Nanobody designs against an Acinetobacter DUF2218 domain-containing protein

Target sequence: MMNSSAHIQTTQASRIAKRLLNHWKHKFDVVDNATLYQIMMPTATILLMPQTDELVVKIQVKDAATDLSYLEQVVLDHLSRMAQTELSAVWQHH

Starting nanobody sequence: QVKLQESGGGLVQPGESLTLSCAVSVRIDRPVRTGWYRQAPGKQREMVASIDMLDDTDYLDSVKGRFTVSRDNTKNTVKLQMNSLKPEDTAIYYCNAYGSVSGVFGDYWGQGTQVTVSS

The predicted pose of the binder on its target:
Amino acid sequence: MMNSSAHIQTTQASRIAKRLLNHWKHKFDVVDNATLYQIMMPTATILLMPQTDELVVKIQVKDAATDLSYLEQVVLDHLSRMAQTELSAVWQHH
Amino acid sequence: QVKLQESGGGLVQPGESLTLSCAVSVRIDRPVRTGWYRQAPGKQREMVASIDMLDDTDYLDSVKGRFTVSRDNTKNTVKLQMNSLKPEDTAIYYCNAYGSVSGVFGDYWGQGTQVTVSS
């Protein structure tokens, strides 16, 4: 059971999370709960939890063969594109 | 050192098609995102099309439906099919890859290829 989380500093957390969910809903199943957004990929679930001054991101791996570090970079790259600025994340594994 | 190499640019008439190709250096480990940017004289560089490792694509609004990005992982190439070209598509087109070289993630660029659509 391998999970990763990050706290990304931003005042635009809800906007960024919603944009990423809308971007990926054409490819993956999603759940849009205004305080918790979920994107269900075949090998992982991405959780986006917007807060006032940060976006909390969790990656829950379904398959031990999943390259978690690489998926972290894919998620961060997409969030930065939604934010239209480079975002920074320190990923913590659980 | 780490290089991307574009090809396929040229001079065409409005309504014609071009295919750009980019050789992505094998030194870039499994690129997270690859794609194409363009820059016309006096303008800022803009993203035209991208494709990531999940095959998720993104396009500039003005090229949607006309341009298609694709990649071939066995040949380490990224292509841009440009149909129904317009004079406003005239620019230098740059290949880009975001990925890891020696454990450090960064953006890598080609030198660019000119696309000119006559007015």

The site is mostly helical. Target H23, W24 and K27 form one side, and target Y70, Q73, V74, D77, H78 and R81 the other, with D67 on a nearby loop. The starting nanobody meets it with all three CDRs. Residues are numbered sequentially along each chain, not by an antibody scheme. All structures and binding effects here are computed, and none has been measured. Each design is built on and compared with the incumbent, the best design up to that point.

P31→V, in CDR1, comes out far behind in the prediction. The backbone at binder P31 hydrogen-bonds to target Y70 in the starting design, while the valine version cannot be placed reliably on the target. Proline restricts the backbone, so it may hold this loop in a useful shape. The starting design remains the incumbent.

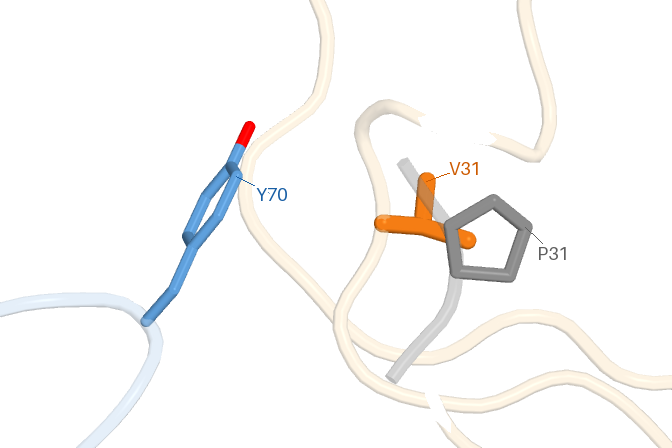
P31→V beside target Y70, with the old side chain gray, the new one orange and target residues blue, as in all close-ups. Here and below, any dashes link polar atoms that lie close in one sampled model; the text goes by what most predictions agree on, which may be fewer bonds.

D56→V, in CDR2, is expected to enhance affinity. The aspartate hydrogen-bonds to target H23 and W24, whereas valine lies against both rings and also reaches target K27. Binder D52 takes over the hydrogen bonds, though binder V32 loses touch with target Q73. The gain plausibly comes from adding nonpolar contact while the target's polar groups keep a partner. This design becomes the incumbent.

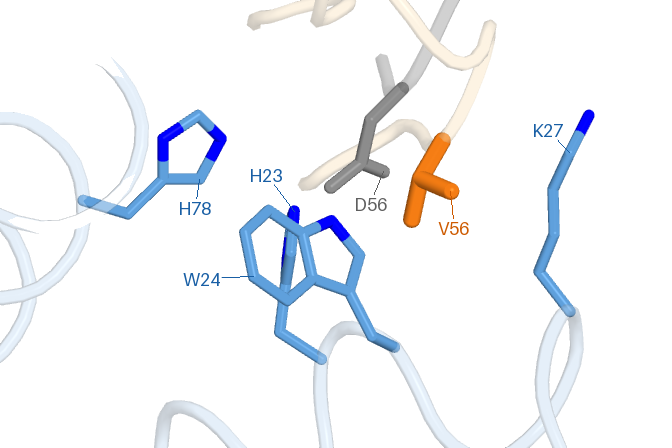
D56→V with target H23, W24, K27 and H78.

With P31→I in CDR1, L54→F in CDR2 and F105→Y in CDR3, predicted affinity falls sharply. In the incumbent, binder P31 only grazes target Y70, binder L54 sits against target W24, K27 and F28, and binder F105 rests on target Y70 and Q73. The variant has no dependable binding geometry. Replacing the proline again is a suspect, but the edits cannot be separated here, and none is kept.

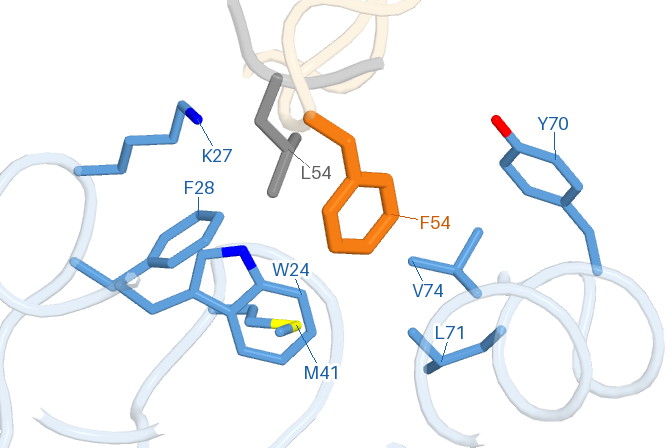
L54→F among target W24, K27, F28, M41, Y70, L71 and V74.

For S50→R, in CDR2, the predicted effect is strongly negative. The small serine just brushes target R81, while arginine presses against it, bringing positive charges together. Binder R33 loses its contact with R81, and binder D52 its hydrogen bond to target W24. Crowding and repulsion are likely causes, and the serine stays.

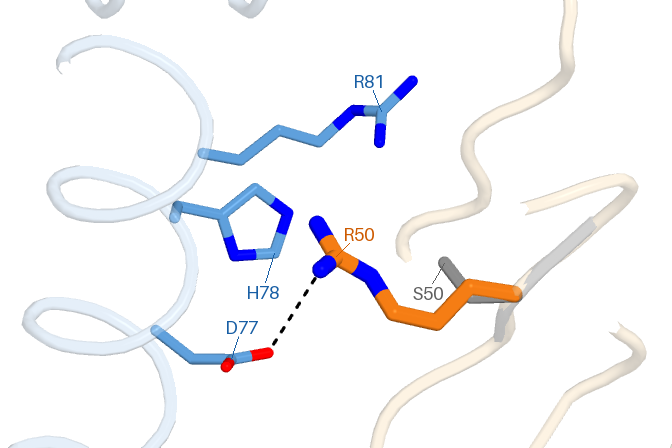
S50→R near target D77, H78 and R81, with the old binder laid onto the new pose.

D52→L, also in CDR2, makes the modelled interaction weaker. The aspartate hydrogen-bonds to target H23, W24 and H78. Leucine still touches H78 but has no polar group to continue those bonds. Binder M53 gains contacts with W24 and H78, apparently too little to compensate, so D52 is retained.

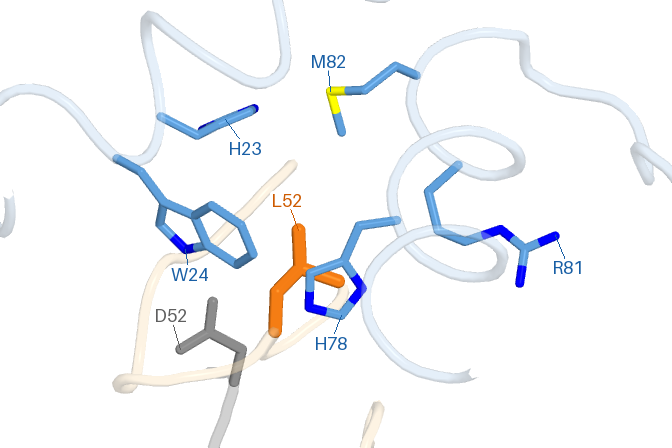
D52→L with target H23, W24, H78, R81 and M82.

Y98→N, in CDR3, leaves predicted affinity about the same. Tyrosine hydrogen-bonds to target Q73 and leans on target D77, while the shorter asparagine only skims D77. The tyrosine's contacts therefore seem dispensable, or are offset by small rearrangements elsewhere. The incumbent keeps Y98.

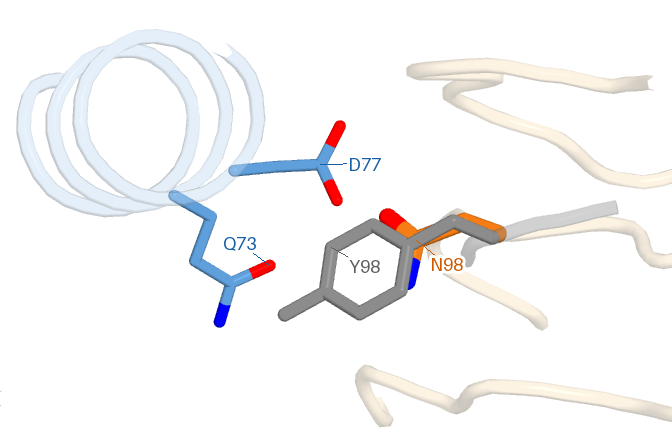
Y98→N beside target Q73 and D77.

D52→Y and D58→Y in CDR2, together with F105→Y, are expected to reduce affinity greatly. No trustworthy complex emerges. The edits put large rings in place of the hydrogen-bonding D52 and of D58, which lies at the fringe of target H23 and R81. Disrupting the D52 bonds would fit the leucine result, but no single edit can be blamed. All are discarded.

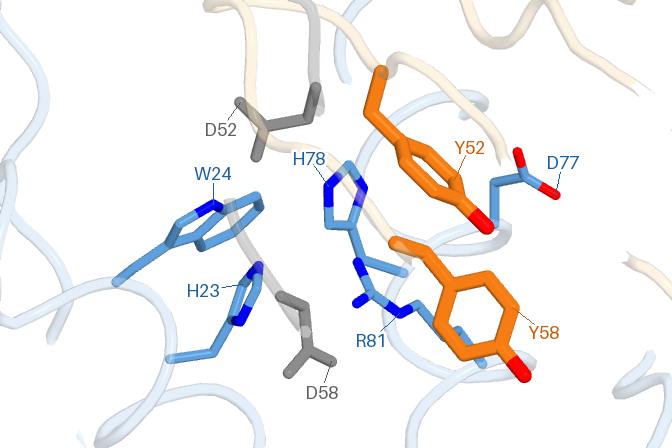
D52→Y and D58→Y near target H23, W24, D77, H78 and R81.

F105→L alone puts the design far behind in the prediction. The phenylalanine lies against target Y70 and Q73, and with leucine the nanobody's placement becomes uncertain. Both side chains are hydrophobic, which suggests that the size or flat face of an aromatic ring matters here. The incumbent stands.

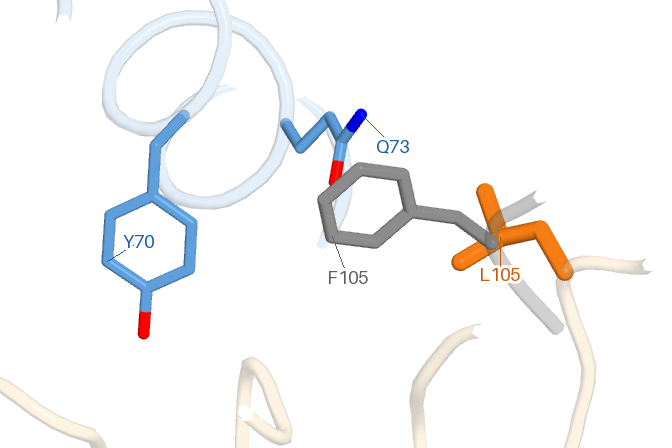
F105→L beside target Y70 and Q73.

When R30→L and V32→I in CDR1 are combined with Y98→W, the modelled interaction gets much weaker. Binder R30 normally forms a salt bridge with target D67 and lies along target Y70, and binder V32 fits against target Y70, V74 and D77. Leucine cannot form that bridge, and the other edits add bulk. Without a reliable model of the complex the cause stays open, and the set is dropped.

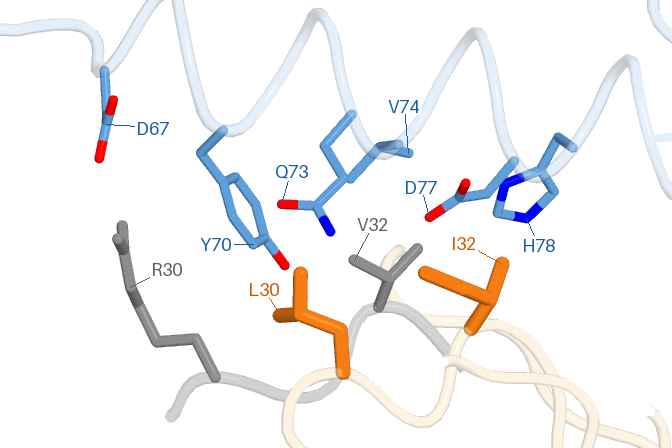
V32→I and R30→L with target D67, Y70, Q73, V74, D77 and H78.

The design carrying D52→E, L54→Q and F105→Y comes out behind in the prediction. Glutamate keeps the hydrogen bonds to target H23 and H78 but not to W24. Glutamine still reaches target K27 and F28 but also leaves W24, and tyrosine touches target Q73 without Y70. Poorer coverage of the tryptophan is a possible explanation, though the edits are not isolated. The incumbent is unchanged.

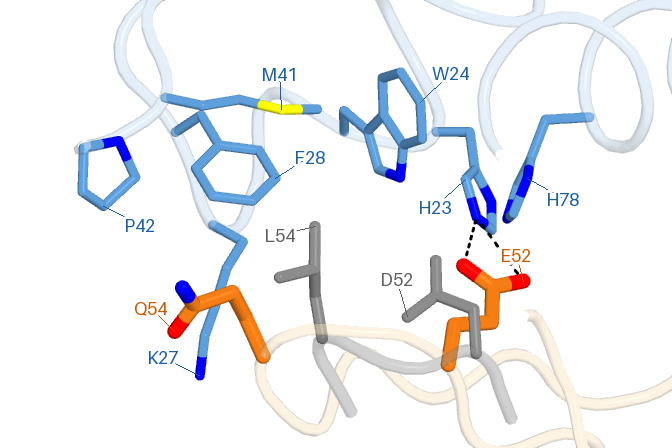
D52→E and L54→Q with target H23, W24, K27, F28, M41, P42 and H78.

R30→Y, S50→D and Y98→R together have a large negative predicted effect. An aspartate near target R81 and an arginine near target D77 look complementary on paper, but the tyrosine removes the positive partner of target D67. The variant finds no convincing fit, so whether either new charge pair could help is unknown. None of the edits carries forward.

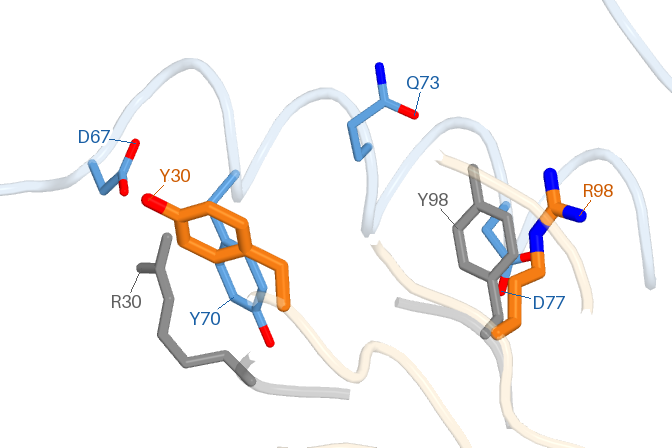
R30→Y and Y98→R near target D67, Y70, Q73 and D77, with the variant laid onto the earlier design's pose.

Predicted affinity falls steeply with R33→K, in CDR1. The arginine forms a salt bridge with target D77 and lies against target R81 despite their like charges. Lysine preserves the charge, yet yields no well-defined complex. Arginine's flat guanidinium group, which can both stack and donate several hydrogen bonds, is probably what this spot needs. R33 stays.

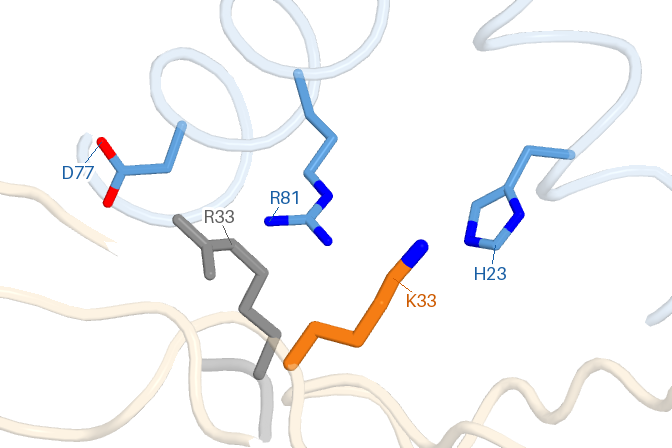
R33→K with target H23, D77 and R81.

T57→V, in CDR2, is expected to reduce affinity. Threonine has only marginal contact with target H23, and valine makes no consistent contact with the target. So small a difference does not explain the result, although the hydroxyl might support the loop itself. The threonine is kept.

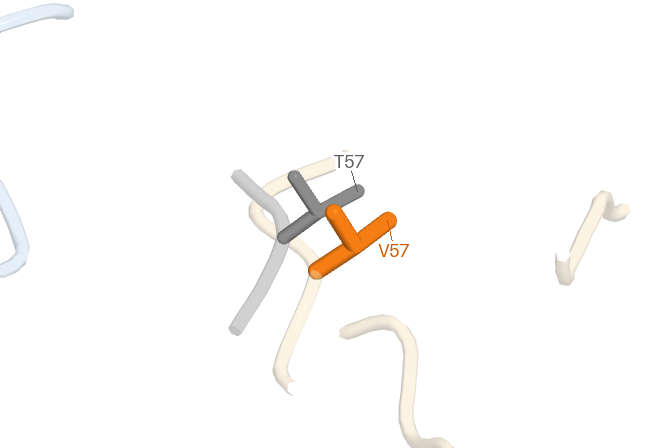
T57→V, with no target residue close enough to be drawn.

R30→K, D52→H and F105→L leave the design far behind in the prediction, with its position on the target unresolved. The edits alter the partners of target D67, of H23, W24 and H78, and of Y70 and Q73, respectively. F105→L already gives a large predicted loss alone, so little can be learned about the lysine or histidine. The incumbent holds.

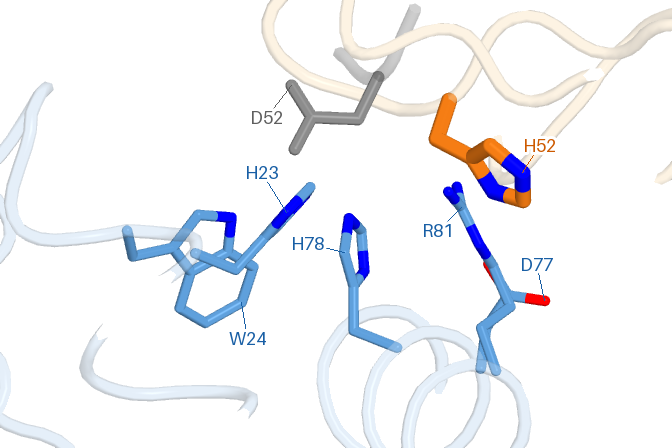
D52→H among target H23, W24, D77, H78 and R81.

With P31→I by itself, the modelled interaction gets weaker. Where proline only grazes target Y70, the isoleucine backbone hydrogen-bonds to it. However, binder R30 loses its own backbone bond to Y70, binder D52 its bond to target H23, and binder V56 its contact with target K27. As with valine, losing proline's constraint may unsettle the fit, though the contacts do not explain why valine fares worse. P31 is retained.

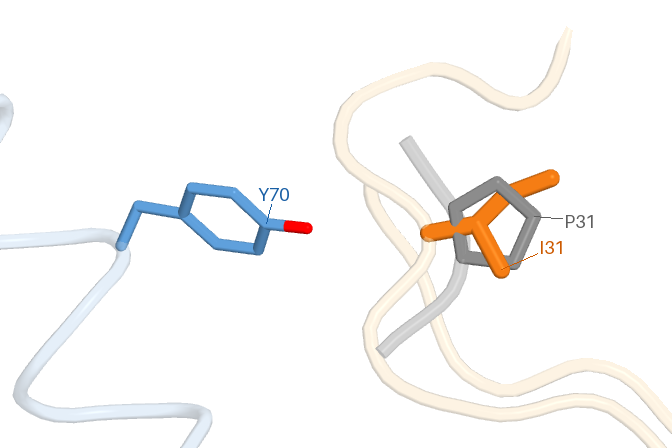
P31→I beside target Y70.

The predicted effect of D58→L is negative. Aspartate sits at the edge of target H23 and R81, and leucine makes fuller contact with H23. Meanwhile binder D52 loses its hydrogen bond to H23, and binder F105 its contact with target Y70. A negative charge probably suits the neighborhood of R81 better, and the edit is set aside.

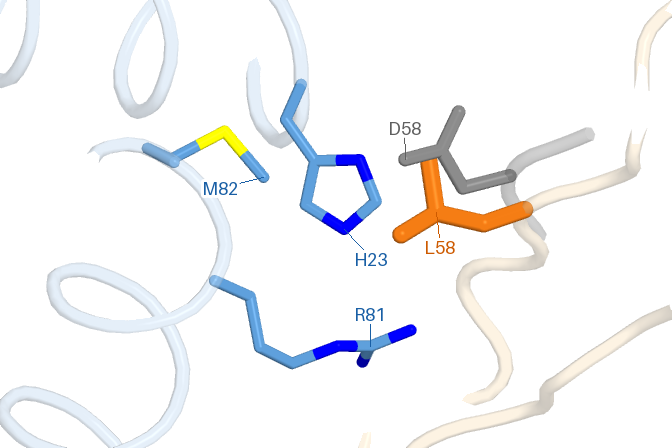
D58→L near target H23, R81 and M82.

R30→F is expected to reduce affinity substantially. A phenyl ring could in principle stack on target Y70, but it cannot replace arginine's salt bridge with target D67, and no credible bound arrangement is found. This single edit suggests that the charge pair helps anchor CDR1. The arginine remains.

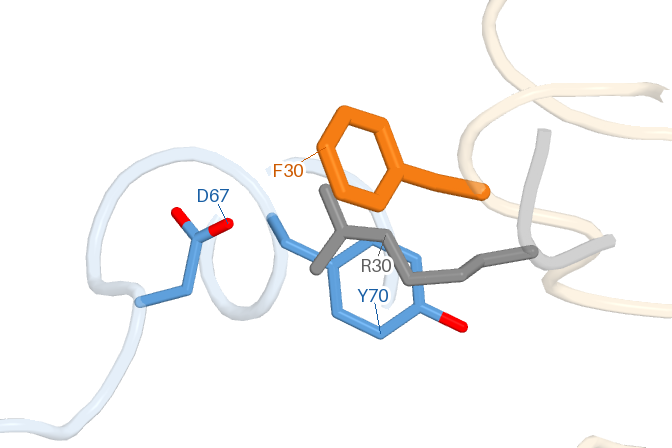
R30→F near target D67 and Y70, with the variant laid onto the earlier design's pose.

With M53→P and L54→F in CDR2, plus F105→Y, predicted affinity rises sharply. Proline keeps methionine's contacts with target Y70 and V74. Phenylalanine gives up leucine's contact and backbone bond with target K27, but holds W24 and F28 and extends to M41, on a target strand. Tyrosine touches target Q73 but no longer Y70. A stiffer CDR2 presenting a larger ring to a hydrophobic patch is a plausible reason. The same L54→F and F105→Y edits fare poorly in the earlier design with P31→I, so context matters and the credit belongs to the set. This design becomes the incumbent.

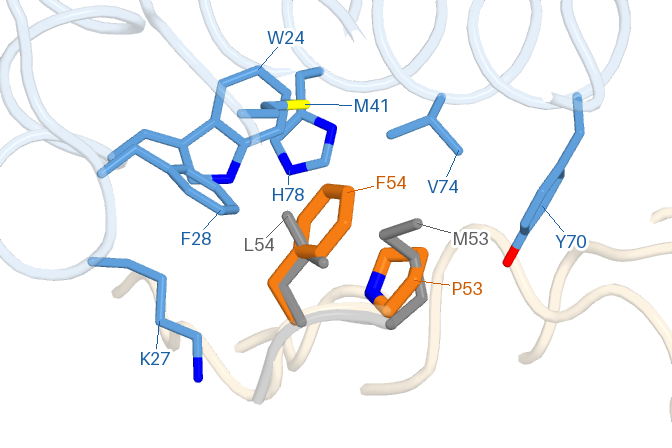
L54→F and M53→P with target W24, K27, F28, M41, Y70, V74 and H78.

F54→P makes the modelled interaction much weaker. The ring's contacts with target W24, F28 and M41 vanish, and the nanobody shifts so that the proline backbone hydrogen-bonds to target Y70. Binder R30 leaves target D67 and Y70 and pairs with target E86. A sizeable side chain at position 54 appears to hold the nanobody in register, and F54 stays.

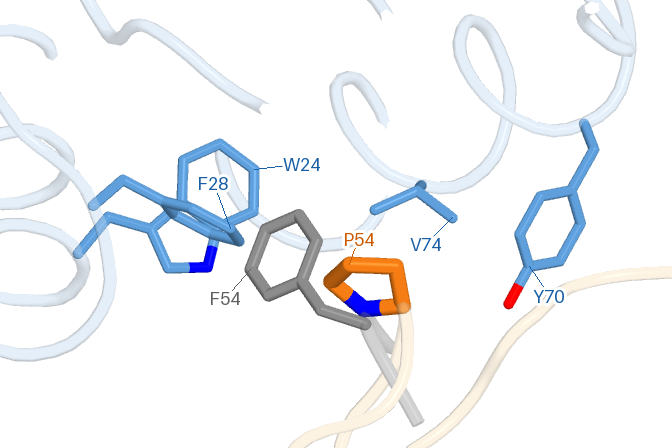
F54→P with target W24, F28, Y70 and V74, with the old binder laid onto the new pose.

The best design overall carries M53→P, L54→F, D56→V and F105→Y. It comes out far ahead of the start in the prediction, and its interface is modelled with confidence.

Final nanobody sequence: QVKLQESGGGLVQPGESLTLSCAVSVRIDRPVRTGWYRQAPGKQREMVASIDPFDVTDYLDSVKGRFTVSRDNTKNTVKLQMNSLKPEDTAIYYCNAYGSVSGVYGDYWGQGTQVTVSS

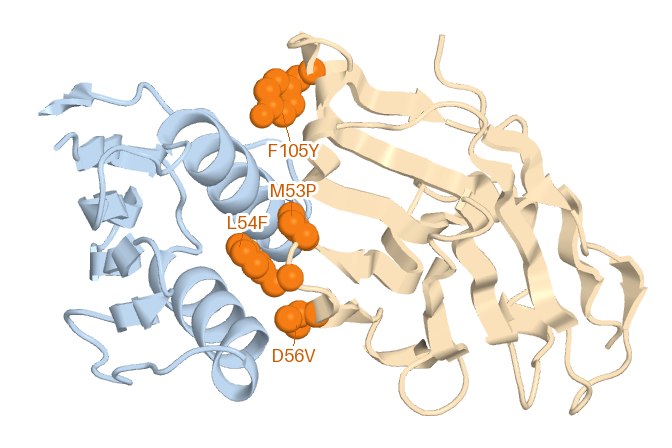
The whole final complex, with the target pale blue, the binder pale orange and side chains that differ from the start as orange spheres.

Against this target, the predictions favor nonpolar contact over the patch around target W24, supported by specific polar partners. Binder position 54 takes a large hydrophobic side chain against target W24, F28 and M41, and position 56 a compact one against target H23, W24 and K27. Binder P53 and V32 cover target Y70 and V74, with proline preferred at 31 and an aromatic ring at 105, beside target Q73.

On the polar side, the predictions favor arginine at binder 30 and 33 for target D67 and D77, and aspartate at 52 for target H23, W24 and H78. They also favor aspartate at 58, which in the final model forms salt bridges with target R19 and R81. Binder S50, which hydrogen-bonds to R81, and T57 are best left alone, while 98 tolerates asparagine. The edits to avoid are arginine at 50, proline at 54, and nonpolar replacements at 30, 52 or 58. Even lysine at 33 and leucine at 105, conservative as they look, bring large predicted losses.